# Side-chain substitutions in a nanobody against a DUF1883 protein

The surface covered by this nanobody is a patchwork of strands, loops and a helical stretch. Much of it is hydrophobic, built from phenylalanine and methionine side chains, with acidic residues and exposed backbone alongside. It belongs to a DUF1883 domain-containing protein from Enterobacterales, of which the sequence below may be a single domain.

Target: MTYTHQKIHLNTGDTVVIQSTHQCCAFLLCDADHASFLSGCEFAHSGFSGPIRSTPIQLRAPCTGMWNILLMFDNDQNDIKYSLSVV

Starting nanobody: QVQLQESGGGLVQPGGSLRLSCTASESILSMLIVGWYRQISGKERELVARIFIAGNVPDYSDSVKGRFTITRDNTKNTVYLQMNSLKRGDTAVYYCNAYRFRDGELLDIWGQGTQVTVSS

The two are predicted to dock like this:
């Protein structure tokens, strides 16, 4: 299993839309929750989308600020392509 | 080091039921995914069921949907696999698996495995 991380500014109600060639899941984390994740501690999230066969994955920002987007993919995927956009 | 301990395997007749347990040495709330894989003799290890901890979202292979149920007990740091309507084709070694992030890396943790045998 592999993961990616992007930090992005979002306004309240913005939706992050993710399309992927492979099944993945996505987390929306504030900086504090991202720090807990990196430390291997119990962490919370502000949005989660589980593995979905049909795209797109959507995460909505609950408030304006800087947000951490984590994408996780299965380890047996060799040529993963994805796009991330905000609407 | 996180350790995973499986239990509950054994011999059962076709149509029977077993419940597997996987107990983690640390809180499962710090895990990303906890689940079960199996290795049928002569085949590669395959996903059976997993649960995404953050959303409490189960994911099942097509071969077990409707027959197997994955659940968790956070207070016991345990994930369960309830296996109903067992078939001879379910005979395998069942492995608990977990993913967690630590020290800048995504860690892949495996149990030792427990044998499930479905035989008349």
């Amino acid at each position: 299993m592999t993961y990616t991380h992007q930090k992005i500014h979002l306004n309240t109600g913005d939706t992050v839309v993710i399309q992927s060639t492979h099944q993945c899941c996505a987390f929306l984390l504030c900086d504090a929750d991202h720090a807990s994740f990196l430390s291997g501690c119990e962490f919370a999230h502000s949005g989660f989308s589980g593995p979905i066969r049909s795209t797109p994955i959507q995460l909505r920002a609950p408030c304006t600020g800087m947000w951490n987007i984590l994408l996780m993919f299965d380890n047996d995927q060799n040529d993963i392509k994805y796009s991330l956009s905000v609407v | 080091q996180v350790q995973l301990q499986e239990s509950g395997g054994g011999l059962v007749q076709p149509g029977g039921s077993l419940r597997l347990s996987c107990t983690a040495s640390e809180s499962i709330l710090s895990m990303l995914i906890v689940g079960w894989y199996r290795q049928i003799s002569g085949k590669e290890r395959e996903l059976v069921a997993r649960i995404f901890i953050a959303g409490n979202v189960p994911d099942y292979s097509d071969s077990v949907k409707g027959r197997f149920t994955i659940t968790r007990d956070n207070t016991k740091n345990t994930v369960y696999l309830q296996m109903n309507s067992l078939k001879r084709g379910d005979t395998a070694v069942y492995y608990c698996n977990a993913y967690r992030f630590r020290d800048g890396e995504l860690l892949d943790i495996w149990g030792q495995g427990t044998q499930v045998t479905v035989s008349s």

Residues are numbered sequentially along each chain, not by an antibody scheme. All structures and effects described here come from computational assessment of the interface, with no experiments behind them.

The starting nanobody uses all three complementarity-determining regions (CDRs). CDR1 lies against the target's Met1, Phe37, Cys41, Glu42, Phe43 and Met72. CDR2 covers Cys25, Phe27, Phe48 and Pro51 and makes polar contacts with His45 and Asp74, while CDR3 reaches the target's N-terminus and the helix carrying Phe37 and Leu38. Each design is made from the running best and compared with it.

## Design 1: G55Y + L106Q

With G55Y + L106Q, predicted affinity decreases. In the starting nanobody, Gly55 of CDR2 only grazes the target's His45 and Phe48, while Leu106 of CDR3 rests on Met1, Thr2, Tyr3 and Met72. The variant cannot be placed reliably on the target, so its contacts are unknown. Tyrosine may be too bulky, or polar glutamine may be a poor replacement for a leucine among hydrophobic neighbors. Neither substitution is kept.

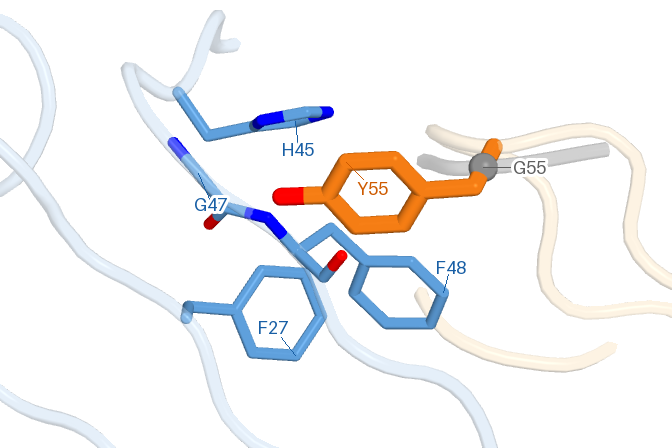
G55Y is laid onto the earlier pose near the target's Phe27, His45 and Phe48, with the old side chain in gray, the new one in orange and target residues in blue. Only one of the repeated predictions is pictured each time, with dashes for its possible hydrogen bonds; the discussion ignores those that don't recur across predictions.

## Design 2: A54Q + D59T

Predicted affinity also decreases for A54Q + D59T, both in CDR2. The nanobody's Ala54 sits against the target's Phe27 and Phe48 and hydrogen-bonds to His45 through its backbone, and its Asp59 touches the target's Pro51. No dependable model of the new complex emerges. A long polar glutamine plausibly fits badly where a methyl group meets aromatic rings, although D59T may contribute. The starting nanobody remains the running best.

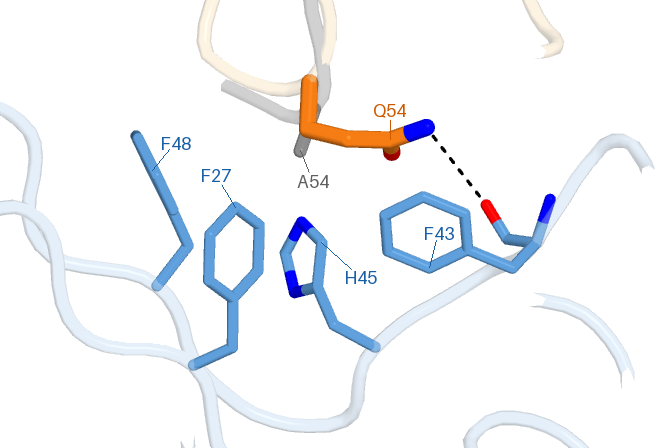
A54Q is shown with the target's Phe27, Phe43, His45 and Phe48.

## Design 3: A54E

A54E alone produces a large decrease in predicted affinity. The binding pose is again uncertain, but this time a single substitution is responsible. Glutamate would bring both extra length and a negative charge to the spot where alanine meets the target's Phe27 and Phe48. Taking a carboxylate out of water is costly without a compensating partner, which probably explains the result. Ala54 stays.

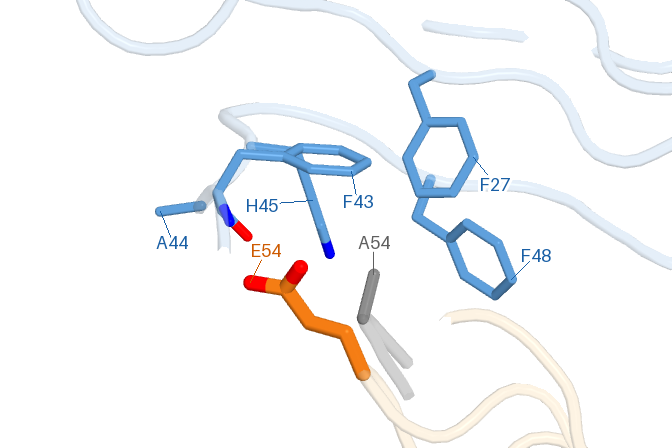
A54E is shown among the target's Phe27, Phe43, Ala44, His45 and Phe48.

## Design 4: Y99F + R100H

The CDR3 pair Y99F + R100H increases predicted affinity. Phe99 lies on the target's Met1 as tyrosine did, now without a hydroxyl group. His100 preserves arginine's hydrogen bond to the backbone of the target's Gly40 and also packs against that residue. Glycine has no side chain, so a flat ring can approach it closely.

Elsewhere, the nanobody's Leu32 gains contact with the target's Phe27, while its Val57 and Leu106 lose contact with Phe48 and Thr2, respectively. An unfavorable pairing of positive charges, framework Lys65 near the target's Arg53, also disappears. The gain cannot be assigned to either substitution, and both pass into the new running best.

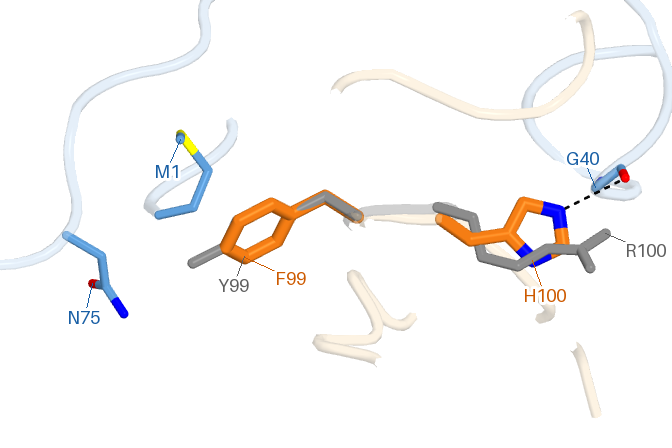
Y99F and R100H are shown with the target's Met1, Gly40 and Asn75.

## Design 5: L29Y

L29Y leaves predicted affinity essentially unchanged. Tyrosine at this CDR1 position leans on the target's Glu42, just as leucine does. The nanobody's Lys76 gains a salt bridge to the same glutamate, but with no net benefit. The position seems to have room for a larger side chain without rewarding bulk itself, and Leu29 is retained.

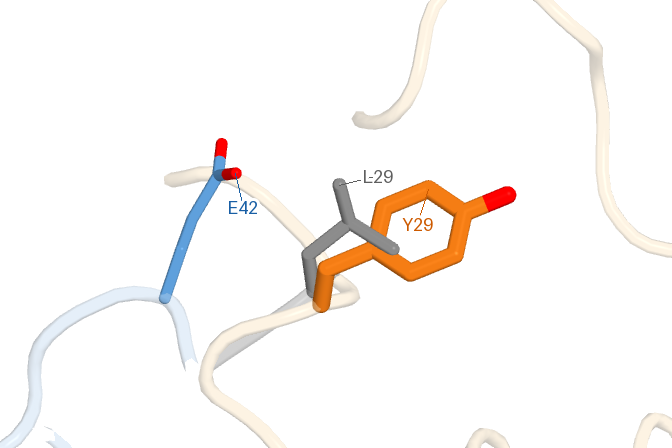
L29Y is shown beside the target's Glu42.

## Design 6: I33L

A decrease in predicted affinity follows I33L. In the running best, Ile33 of CDR1 touches both Met1 and Met72 of the target, whereas leucine reaches only Met1. The two side chains are isomers, but isoleucine branches one carbon closer to the backbone. Shape, more than hydrophobicity, therefore appears to matter here, and isoleucine stays.

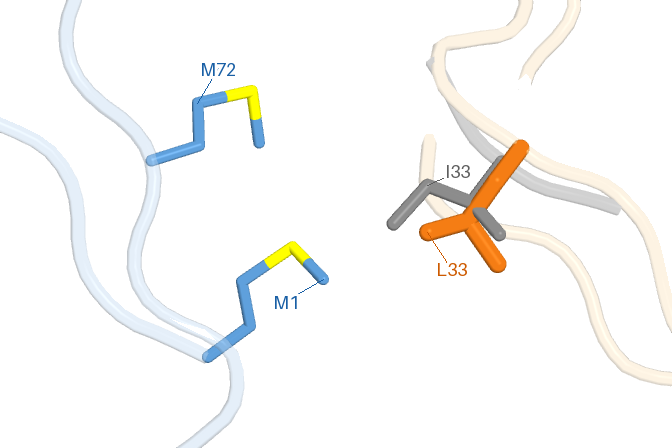
I33L is shown with the target's Met1 and Met72.

## Design 7: S30F

S30F decreases predicted affinity. Ser30 of CDR1 contacts the target's Cys41, and phenylalanine extends that contact to Glu42. However, the nanobody's Ser27 loses its hydrogen bond and packing with Glu42, and its Leu32 no longer meets the target's Phe27. The ring seems to make room for itself by shifting the surrounding loop, so the substitution is dropped.

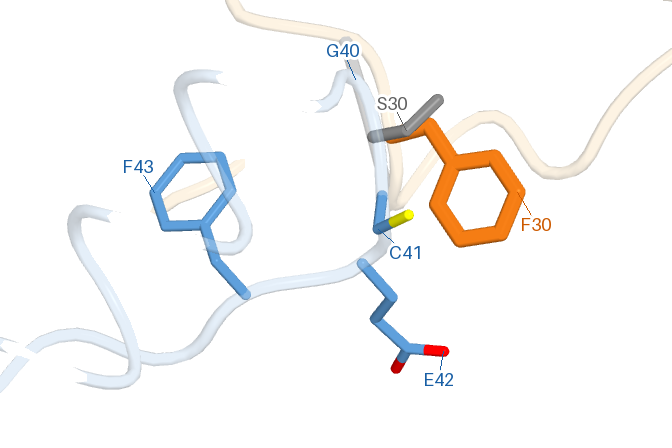
S30F is shown against the target's Gly40, Cys41, Glu42 and Phe43.

## Design 8: L29R

Predicted affinity increases with L29R. Arginine keeps the packing that leucine had against the target's Glu42 and adds a salt bridge to it. Its hydrocarbon stem can lie along the glutamate while its positive tip meets the carboxylate. Since tyrosine made no difference here, charge pairing is the likely source of the gain. Arg29 joins Phe99 and His100 in the running best.

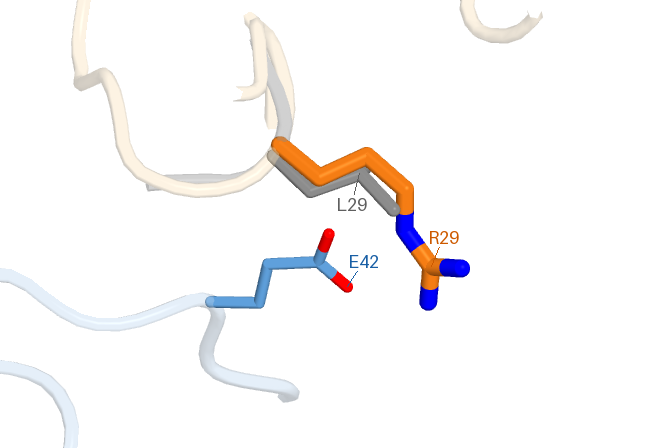
L29R is shown next to the target's Glu42.

## Design 9: S30F with Arg29 present

Repeated on the new running best, S30F brings a large decrease in predicted affinity. Ser30 now touches both Cys41 and Glu42 of the target, and the phenylalanine variant has no trustworthy pose. The ring might crowd the neighboring salt bridge, though this cannot be checked. The results on both backgrounds suggest that position 30 suits a small residue, and serine stays.

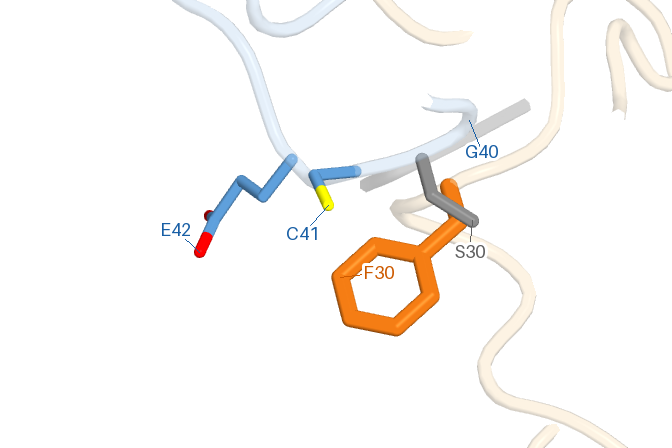
S30F is shown with the target's Gly40, Cys41 and Glu42.

## Design 10: R50Y + D59V

For R50Y + D59V, predicted affinity decreases sharply. Arg50 of CDR2 forms a salt bridge with the target's Asp74, while Asp59 at this stage only brushes the target's Gln23. The variant's position on the target is unresolved. Tyrosine cannot supply the positive charge, making the lost bridge the more likely cause, but the valine's effect is not separated from it. Both substitutions are discarded.

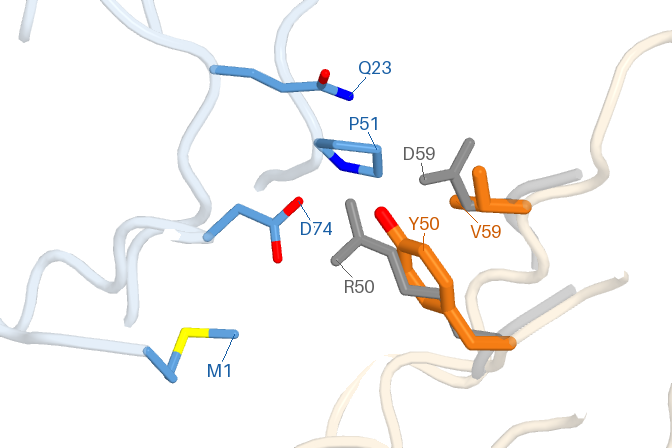
R50Y and D59V are shown with the target's Met1, Gln23, Pro51 and Asp74.

## Design 11: R50K

The conservative substitution R50K decreases predicted affinity. Lysine still forms the salt bridge with the target's Asp74, although the nanobody's Leu32 loses contact with the target's Phe27. Positive charge alone is apparently not enough. Arginine's longer reach and flat guanidinium group, which can donate several hydrogen bonds, may hold the partners in better alignment. Arg50 is retained.

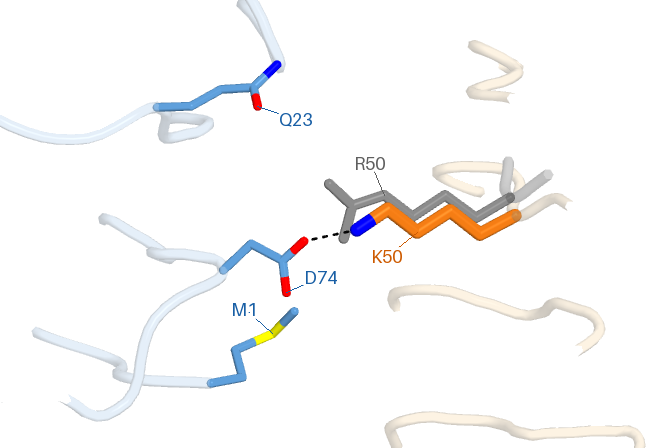
R50K is shown with the target's Met1, Gln23 and Asp74.

## Design 12: R29L + H100R

Restoring two starting residues with R29L + H100R decreases predicted affinity. Leu29 still touches the target's Glu42 but has no salt bridge. Arg100 hydrogen-bonds to the backbone of the target's Gly40 but lacks histidine's packing there. This agrees with the earlier gain from L29R, without showing how much His100 contributes by itself. The running best is unchanged.

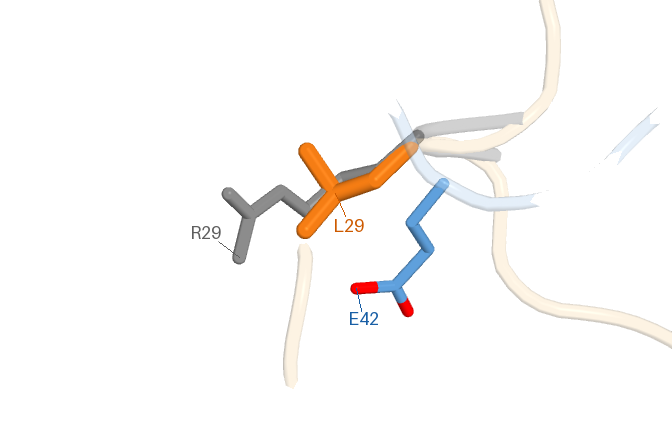
R29L is shown beside the target's Glu42.

## Design 13: R50D

R50D causes a large decrease in predicted affinity. It replaces the positive partner of the target's Asp74 with a short, negative side chain, and no credible pose is found. An attraction has presumably become a repulsion. Arginine stays, having outperformed every alternative tried at this position.

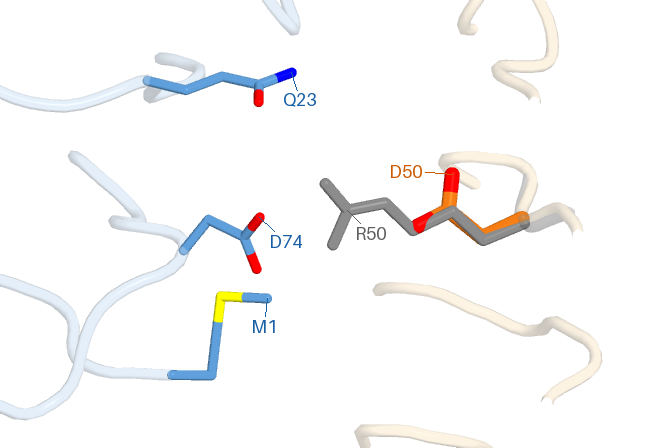
R50D is laid onto the earlier pose near the target's Met1, Gln23 and Asp74.

## Design 14: G55A + F99L

G55A + F99L gives a large increase in predicted affinity. Where Gly55 hardly reaches the target's Phe48, alanine packs against both Phe27 and Phe48. Leu99 takes over phenylalanine's contact with the target's Met1. In addition, the nanobody's Ala54 gains contact with Phe43, and its Leu106 with Thr2 and Tyr3.

A methyl group may fill a small gap at position 55 that cannot take the tyrosine of design 1, and leucine may let CDR3 settle closer, but neither effect is isolated. The nanobody's Ser27 lets go of the target's Glu42, and its Leu32 of Phe27, so those contacts appear dispensable and are unlikely to explain designs 7 and 11 on their own. Both substitutions enter the running best.

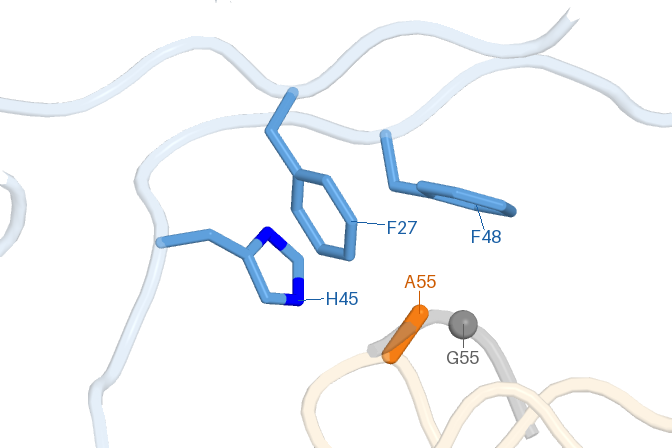
G55A is shown with the target's Phe27, His45 and Phe48.

## Design 15: F101V

Predicted affinity increases with F101V in CDR3. Valine keeps phenylalanine's contacts with the target's Phe37 and Leu38 but gives up Tyr3, which now hydrogen-bonds to the backbone of the nanobody's Gly104. The nanobody's Leu32 gains contact with the target's Met72, and His100 exchanges its hydrogen bond to Gly40 for packing. The smaller side chain probably lets the loop's backbone approach the target. Val101 is carried forward.

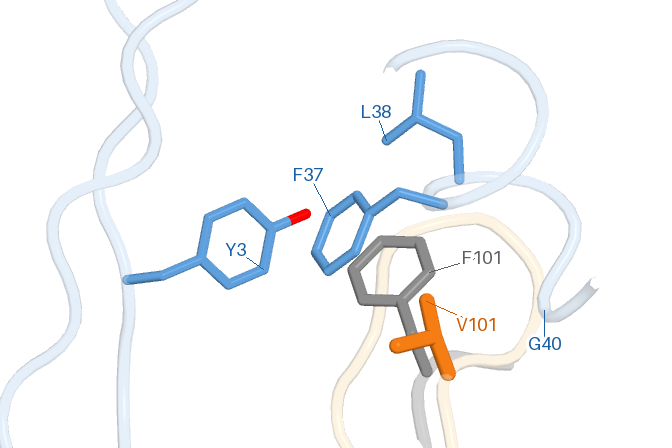
F101V is shown with the target's Tyr3, Phe37, Leu38 and Gly40.

## Design 16: L32F + A54G

With L32F + A54G, predicted affinity decreases steeply. Phe32 retains leucine's contacts with the target's Phe37, Phe43 and Met72 and adds Phe27. Gly54, however, loses alanine's packing on Phe27 and Phe43 and its backbone hydrogen bond to His45, which it now barely reaches. The nanobody's Ser30 also parts from the target's Cys41. Glycine may leave a cavity and loosen CDR2, or the new ring may push CDR1 aside. Neither substitution is kept.

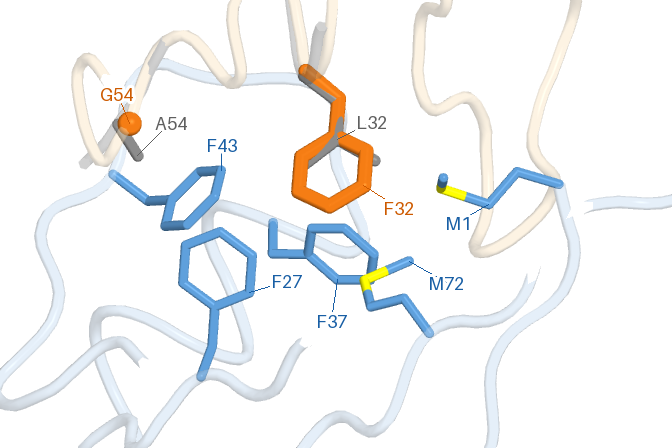
L32F and A54G are shown with the target's Met1, Phe27, Phe37, Phe43 and Met72.

## The resulting nanobody

The best overall is design 15, which differs from the start by L29R + G55A + Y99L + R100H + F101V. Its predicted affinity is much higher, and its interface is modelled with confidence.

Final nanobody: QVQLQESGGGLVQPGGSLRLSCTASESIRSMLIVGWYRQISGKERELVARIFIAANVPDYSDSVKGRFTITRDNTKNTVYLQMNSLKRGDTAVYYCNALHVRDGELLDIWGQGTQVTVSS

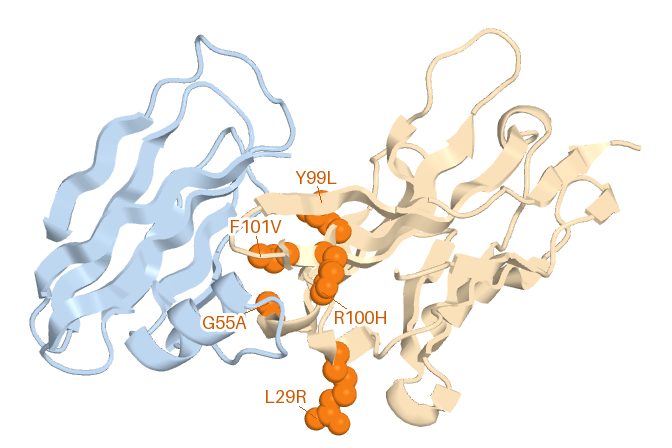
The final complex is shown with the target in pale blue, the nanobody in pale orange and the side chains that differ from the start as orange spheres.

## What this target wants from a binder

The predictions favor closely fitted hydrophobic side chains of modest size, supported by salt bridges. The target's Phe27, Phe43 and Phe48 are well served by alanines at nanobody positions 54 and 55. The nanobody's Leu32 covers the target's Phe37, Phe43 and Met72, while its Phe52, never varied, covers Cys25, Phe48 and Pro51. Around the target's Met1, the favored design places Ile33, Leu99 and Leu106. In CDR3, His100 lies on the target's Gly40 and a compact Val101 meets the helix, with the backbone of Asp103 and Gly104 hydrogen-bonding to that of the target's Leu38.

Arginine is the preferred partner for both acidic residues: position 29 for the target's Glu42 and position 50 for its Asp74. The predictions argue against a bulky ring at position 30, leucine at 33, glutamate at 54, and aspartate or even lysine at 50. Glutamine or glycine at 54, phenylalanine at 32, tyrosine at 50 or 55, threonine or valine at 59 and glutamine at 106 also warrant caution, although each was tested only as part of a pair.